Substitutions in a nanobody directed at a plasmid stabilization system protein

The target was a plasmid stabilization system protein from Verrucomicrobiota. Its binding site spanned the N-terminal segment, neighbouring strands and flanking helices.

Target sequence: MKRPAIFHPEAEEEFLAAVAYYAERSPSAAERFDAEIRRLVAQIETMPRRHGPWRHGTRRARARRFPFIVIFVERPTALRIMAVAHIKQHPDYWQERLA

Starting nanobody: EVQLVESGGGLVQPGGSLRLSCAASGRILSNGVLGWYRQAPGKGRELVAGISVFMGSTGYADSVKGRFTISRDNAKNTLYLQMNSLRPEDTAVYYCAFIVDVDFSDPDSLIIYWGQGTLVTVSS

All structures and changes in binding were computed, not measured. Residues are numbered sequentially along each chain, not by an antibody scheme, and every substitution was in the binder.

Trial 1 combined p.Met55Ala in CDR2 with p.Leu110Asp in CDR3. Met55 had contacted target Phe7 and Arg38, and Leu110 target Thr77. Essentially no effect on affinity was expected, and the starting design remained the running best. In a shifted pose, Ala55 met target Val41 and Ala42, while Asp110 had no stable partner. New hydrogen bonds from binder Asn31 and Ser52 may have offset the lost packing.

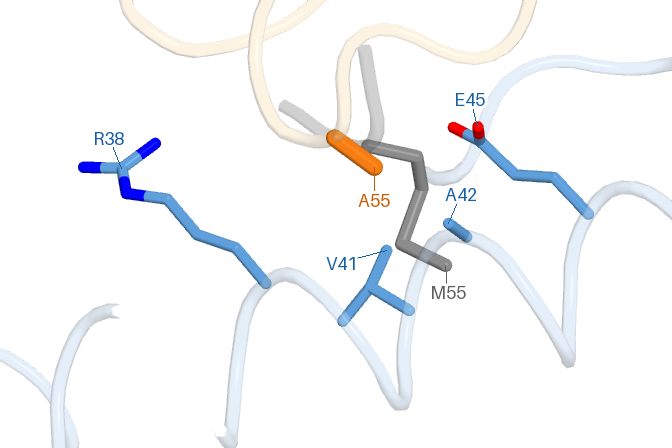
The p.Met55Ala site, with the old side chain (gray) overlaid on the new pose, the new one in orange, and target Arg38, Val41 and Ala42 in blue. Throughout, dashed lines are the polar contacts of just the one model drawn; the discussion ignores those that don't recur across predictions.

Trial 2 introduced p.Ser30Asp, p.Ser52Gly, p.Phe54Tyr and p.Phe104Leu. Ser30 had hydrogen-bonded to target Glu12, and Ser52 had grazed Ala5. Phe54 had lain against target Phe7, Glu12, Phe15 and Leu16, and Phe104 against Ile6, Phe7, His8, Arg80 and Met82. The variant was predicted to be less able to bind and was dropped. No reliable pose emerged, although repulsion between Asp30 and target Glu12 was one possible cause.

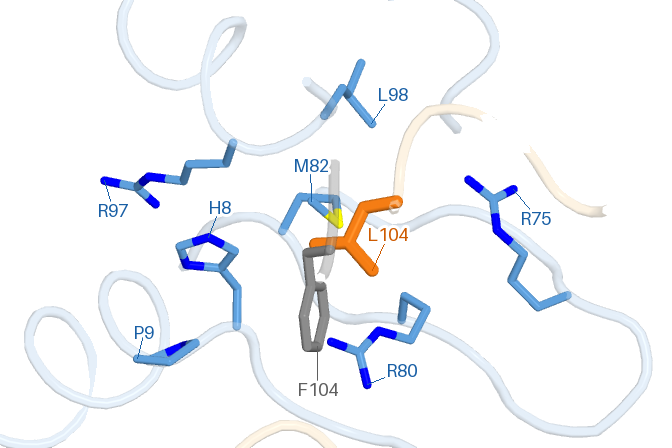
The p.Phe104Leu site with target His8, Pro9, Arg80 and Met82.

Trial 3 comprised p.Ser52Lys, p.Gly59Ala, p.Phe104Leu and p.Leu110Gly. Ser52 and Gly59 had only brushed target Ala5 and Lys2, whereas Phe104 had covered the target strands and Leu110 had met Thr77. The variant lost to the running best on predicted affinity. Its placement was uncertain, but shrinking two hydrophobic CDR3 residues may have removed useful packing.

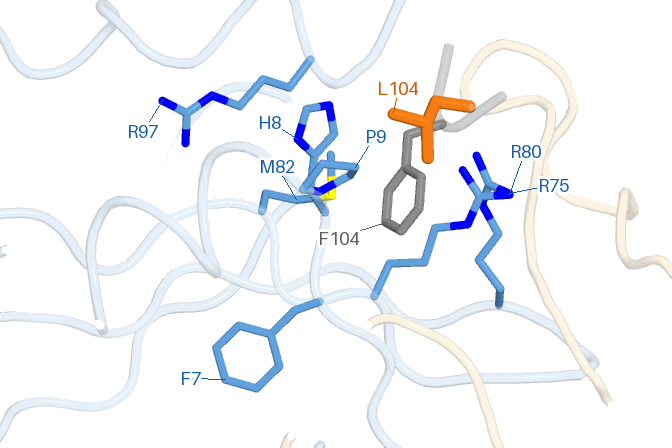
The p.Phe104Leu site with target Phe7, His8, Arg80 and Met82.

Trial 4 paired p.Val33Thr in CDR1 with p.Ser105Asn in CDR3. Val33 had rested on target Pro4 and Ile6, and Ser105 on the C-terminal Ala99. The pair was a computed loss for binding and gave no dependable structure. A hydroxyl may have suited valine's nonpolar surroundings poorly, but neither substitution was tested alone.

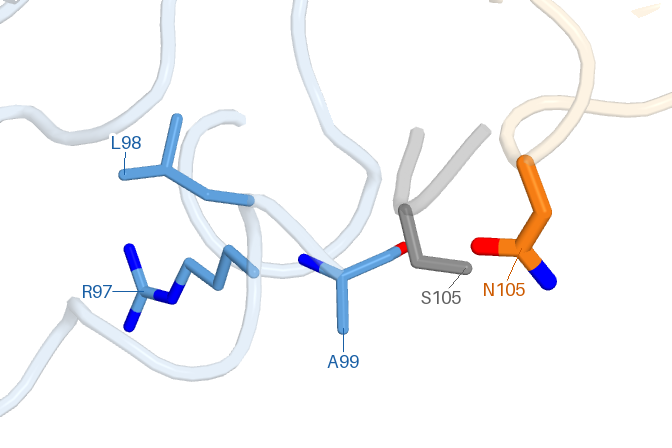
The p.Ser105Asn site with target Arg97, Leu98 and Ala99.

Trial 5 made p.Ser30Tyr, p.Phe54Gln, p.Phe104Glu and p.Ser109Gln. The serines had hydrogen-bonded to target Glu12 and Arg80, respectively, and the phenylalanines had covered helix and strand surfaces. The predicted effect on affinity was detrimental. The pose was unresolved, plausibly because polar side chains could not replace the packing of the two rings.

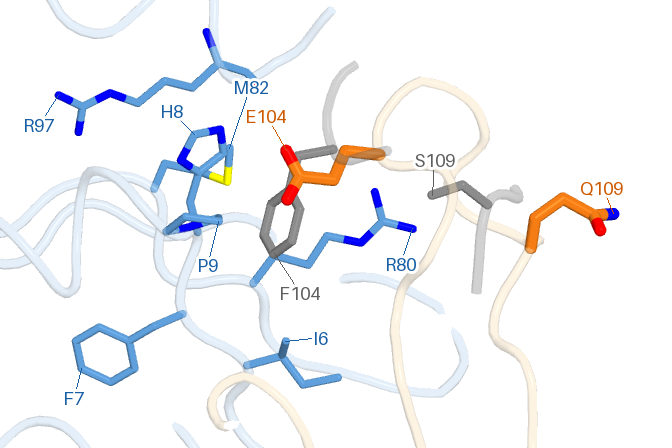
The p.Phe104Glu and p.Ser109Gln sites with target Ile6, His8, Arg80 and Met82.

Trial 6 tested p.Gly59Leu at a CDR2 position that had scarcely reached target Lys2. The variant was predicted to be better able to bind and became the running best. Leu59 lay against target Lys2 and Pro4, probably filling space that glycine had left empty. In the binder framework, Asp62 gained a salt bridge to target Lys2, although Lys65 brought a like charge close.

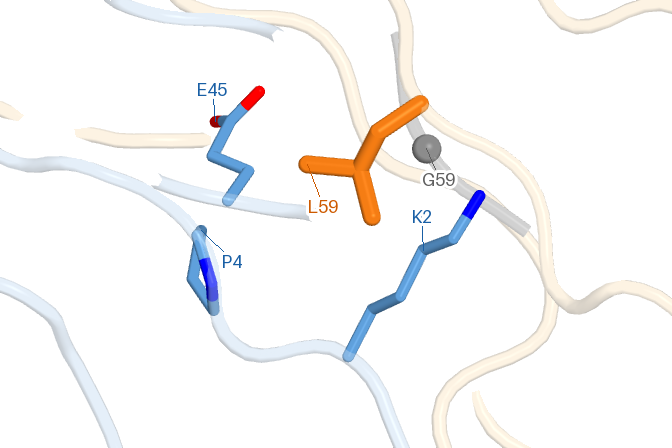
The p.Gly59Leu site with target Lys2, Pro4 and Glu45.

Trial 7 applied p.Phe54Lys to the ring that had contacted target Phe7, Glu12, Phe15 and Leu16. Against the running best, the variant lost heavily on computed affinity. No trustworthy pose was obtained. This largely hydrophobic patch apparently needed nonpolar packing more than a charge partner for Glu12.

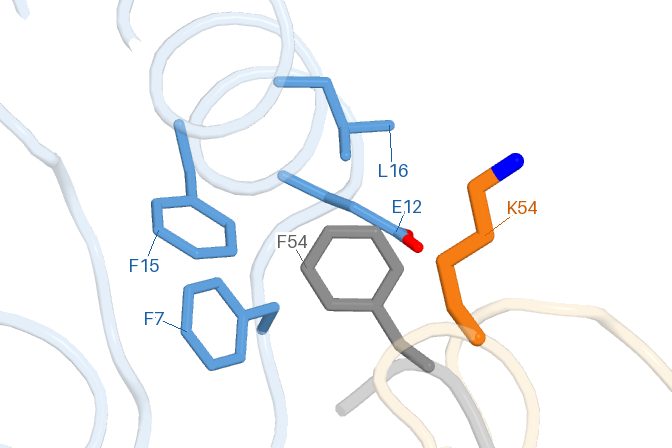
The p.Phe54Lys site with target Phe7, Glu12, Phe15 and Leu16.

Trial 8 examined p.Phe104Tyr, adding a hydroxyl to the ring that had touched target Ile6 through Pro9, Arg80 and Met82. It was modelled as roughly binding-neutral and was not kept. Tyr104 retained packing with target His8 and Pro9 and a backbone hydrogen bond to Arg80, while binder Asp106 and Ser109 lost their bonds to that arginine. Binder Val33 gained contact with target Ile6, but the contacts did not fully explain the tie.

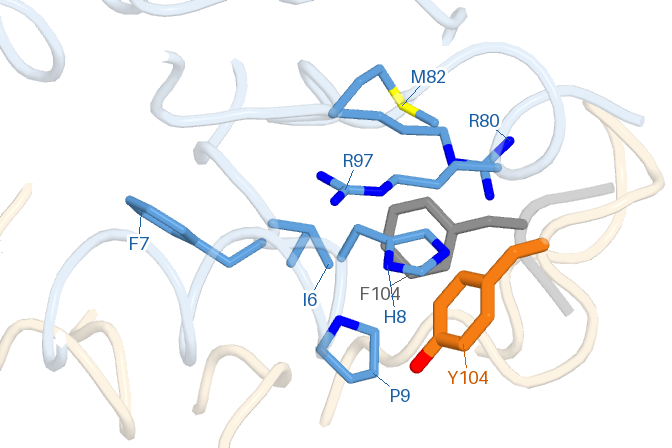
The p.Phe104Tyr site with target His8, Pro9, Arg80 and Met82.

Trial 9 tested p.Leu59Phe, where leucine had rested against target Lys2 and Pro4. The expected effect on affinity was detrimental. Phe59 kept both contacts, but binder Glu46 left target Met1 and binder Asp62 lost its salt bridge. The larger, rigid ring may have held the framework away from the target's N-terminus.

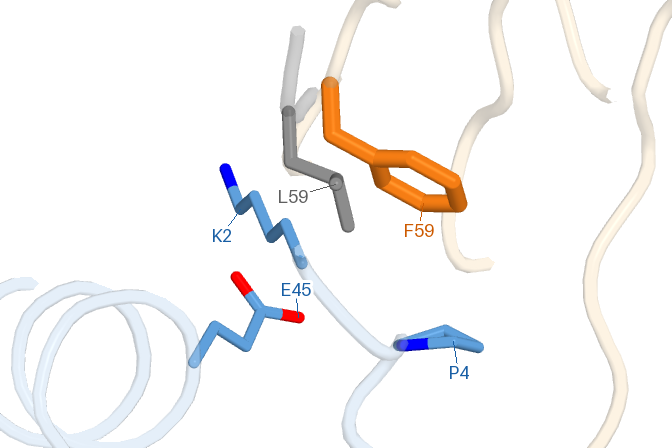
The p.Leu59Phe site with target Lys2, Pro4 and Glu45.

Trial 10 made p.Asp106Ser at a CDR3 residue with a backbone hydrogen bond to target Arg80. The variant was predicted to bind about as well and was not adopted. Ser106 preserved the bond, suggesting that the side chain mattered little, although binder Pro107 lost contact with target Arg75.

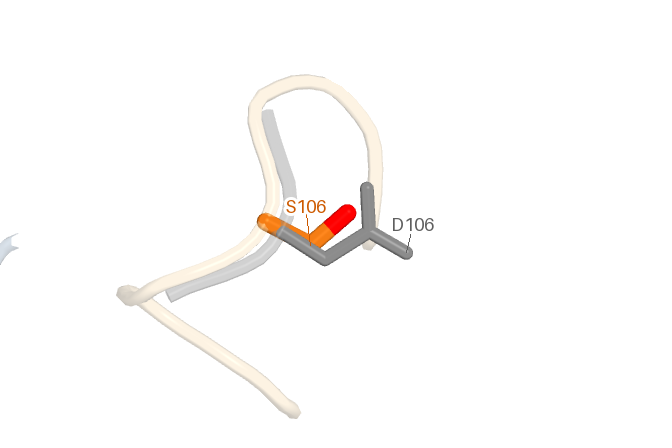
The p.Asp106Ser site, with no target residue near enough to draw.

Trial 11 combined p.Leu29Ser, p.Leu59Gly, p.Ser105Gly and p.Ile111Tyr. Leu29 and Ile111 had lacked lasting contacts, while Leu59 had met target Lys2 and Pro4, and Ser105 target Ala99. The variant lost to the running best on predicted affinity and could not be placed reliably. Reversing the earlier gain at position 59 probably contributed.

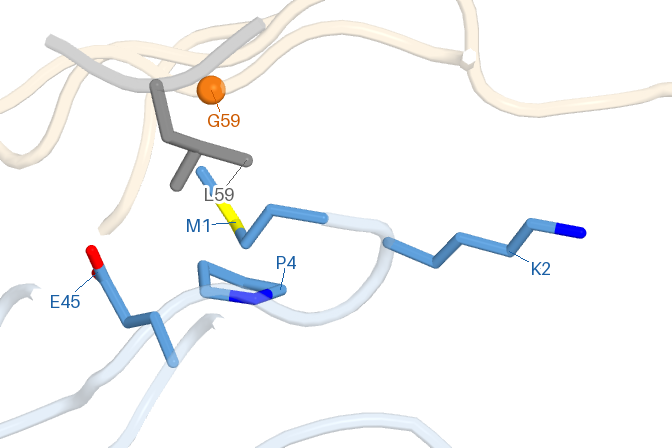
The p.Leu59Gly site with target Met1, Lys2, Pro4 and Glu45.

Trial 12 introduced p.Ser57Trp in CDR2, where serine had just reached target Arg38. It was a large predicted gain for binding and was carried forward. Trp57 spread across target Phe7, Phe15, Ile37, Arg38 and Val41. Burying this mostly nonpolar surface between strand and helices probably outweighed the loss of the Phe54 contact with target Phe7 and the Met55 hydrogen bond to target Arg38.

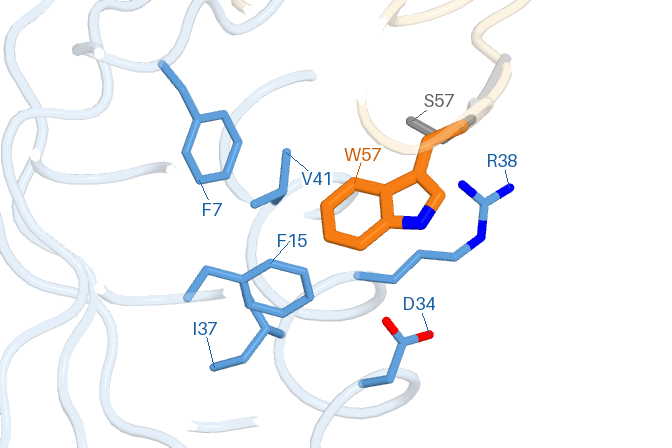
The p.Ser57Trp site with target Phe7, Phe15, Ile37, Arg38 and Val41.

Trial 13 paired p.Ser30Arg with p.Ser105Gly. Ser30 had hydrogen-bonded to target Glu12, and Ser105 had leaned on target Ala99. The computed effect on affinity was beneficial, and both were retained. Arg30 formed a salt bridge with Glu12, while Gly105 only skimmed the target's C-terminus. Charge pairing was a plausible reason, but the two contributions were not separated.

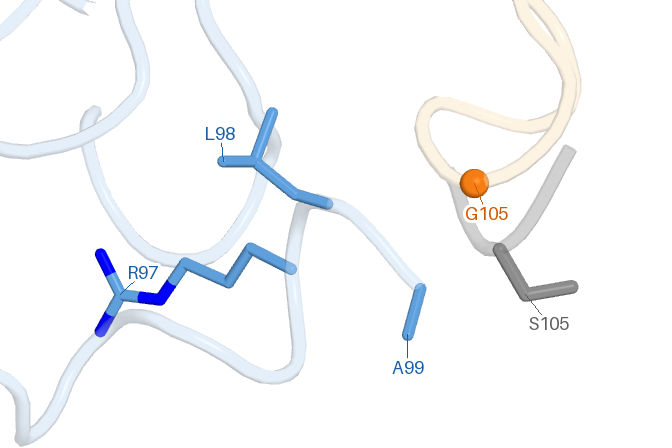
The p.Ser105Gly site with target Arg97, Leu98 and Ala99.

Trial 14 tested p.Gly105Ile, where glycine had lightly touched target Arg97, Leu98 and Ala99. The variant was expected to be less able to bind. Ile105 added no firm packing, and binder Asp106 lost its backbone bond to target Arg80. The branched side chain may have restricted the loop's shape.

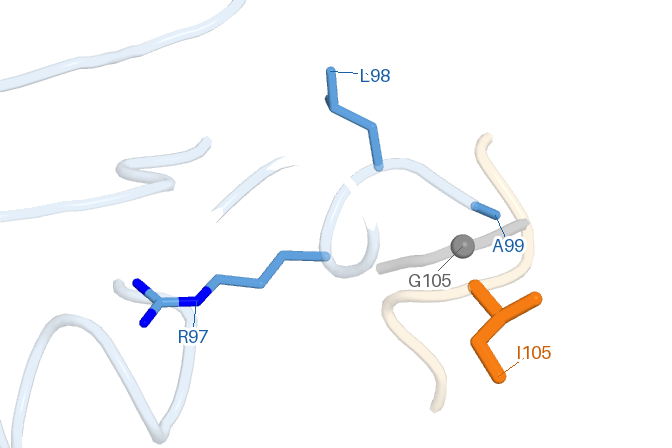
The p.Gly105Ile site with target Arg97, Leu98 and Ala99.

Trial 15 comprised p.Arg30Ser, p.Met55Ile, p.Trp57Asn and p.Gly105Ser. Arg30 had paired with target Glu12, Met55 had touched Phe15, Trp57 had covered the patch around Ile37, and Gly105 had grazed the C-terminus. Against the running best, the variant lost by a wide margin on modelled affinity. Both serines resumed their earlier contacts and Ile55 met target Phe7, Arg38 and Val41, but Asn57 offered only a hydrogen bond to the Arg38 backbone. Removal of the indole was probably a major cost, alongside the reversal of trial 13.

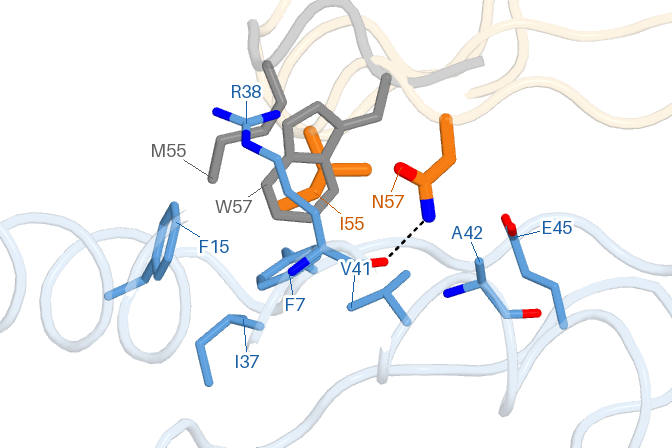
The p.Trp57Asn and p.Met55Ile sites with target Phe7, Phe15, Arg38 and Val41.

Trial 16 joined p.Asn31Pro in CDR1 with p.Phe104Tyr. Asn31 had brushed target Ile6, Phe7 and Pro9, and Phe104 had spanned Ile6 through Pro9, Arg80 and Met82. The pair was a predicted loss for binding. Both new residues packed only against target Pro9, and the salt bridge from binder Arg30 disappeared. Because tyrosine alone had been about neutral in an earlier design, proline may have distorted CDR1, though a joint effect remained possible.

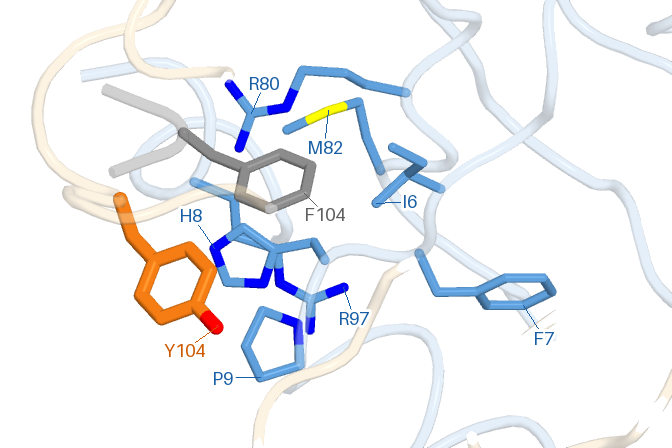
The p.Phe104Tyr site with target Ile6, Phe7, Pro9 and Arg80.

Trial 17 made p.Trp57Ser, p.Leu59Gly, p.Asp106Asn and p.Leu110Glu. Trp57 had covered its hydrophobic patch, and Leu59 had met target Lys2, Pro4 and Glu45. Asp106 had bonded to target Arg80, and Leu110 had touched Thr77 and Ala78. The predicted effect on affinity was strongly detrimental. No credible pose was found, and the removal of three hydrophobic side chains was the likely explanation.

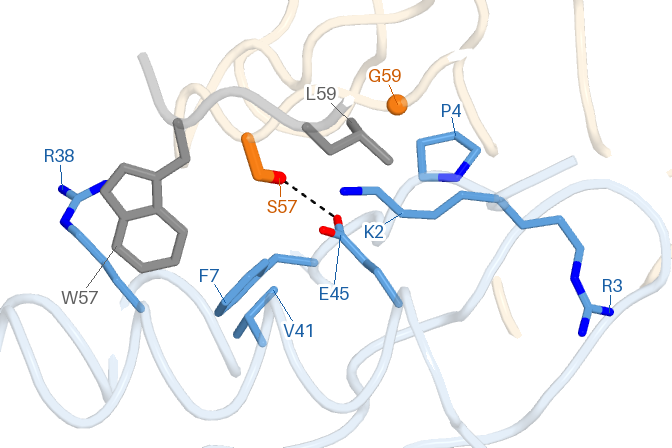
The p.Trp57Ser and p.Leu59Gly sites with target Lys2, Pro4, Phe7 and Val41.

Trial 18 combined p.Met55Leu, p.Ile99Val, p.Asp103Asn and p.Ser109Thr. Met55 had contacted target Phe15, and Ile99 target Ile6. Asp103 had grazed target Arg80, to which Ser109 had hydrogen-bonded. The variant was predicted to be better able to bind and became the running best. Leu55 reached target Phe7 and Phe15, and Val99 target Pro4 and Ile6, while binder Leu59 left Pro4. Asn103 had no stable partner, and Thr109 only brushed Arg80. Better nonpolar fit may have outweighed the lost hydrogen bond, but no single substitution could be credited.

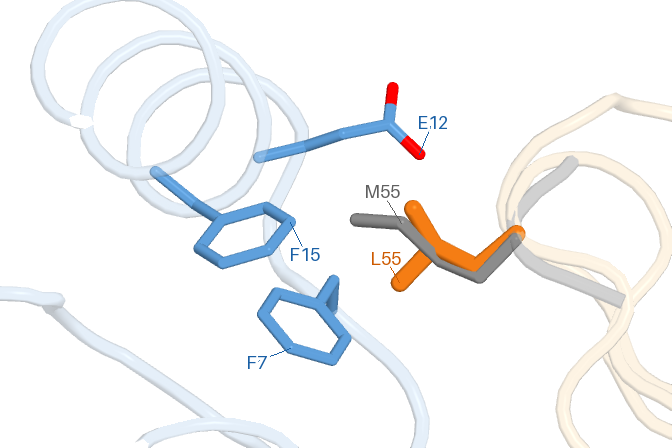
The p.Met55Leu site with target Phe7, Glu12 and Phe15.

The trial 18 design was the best overall and was predicted to bind far better than the start, with a confidently modelled interface. It carried p.Ser30Arg, p.Met55Leu, p.Ser57Trp, p.Gly59Leu, p.Ile99Val, p.Asp103Asn, p.Ser105Gly and p.Ser109Thr.

Final nanobody: EVQLVESGGGLVQPGGSLRLSCAASGRILRNGVLGWYRQAPGKGRELVAGISVFLGWTLYADSVKGRFTISRDNAKNTLYLQMNSLRPEDTAVYYCAFVVDVNFGDPDTLIIYWGQGTLVTVSS

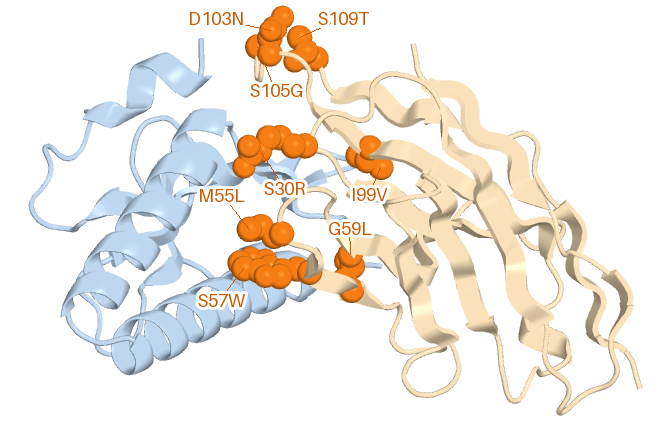
The final complex, with the target in pale blue, the binder in pale orange and side chains differing from the start as orange spheres.

The predictions favored a hydrophobic CDR2, with a large aromatic residue at 57 over target Phe7, Phe15, Ile37 and Val41, phenylalanine at 54 beside target Leu16, and leucine rather than glycine or phenylalanine at 59. An aromatic ring at 104 and aliphatic residues at 33, 55, 99 and 110 completed the packing. Around it, binder Arg30, Asp62 and Asp101 complemented the charges of target Glu12, Lys2 and Arg80. The predictions disfavored lysine at 54, isoleucine in place of glycine at 105 and, on evidence from combined substitutions, small polar residues replacing Trp57, nonaromatic residues at 104 and proline at 31.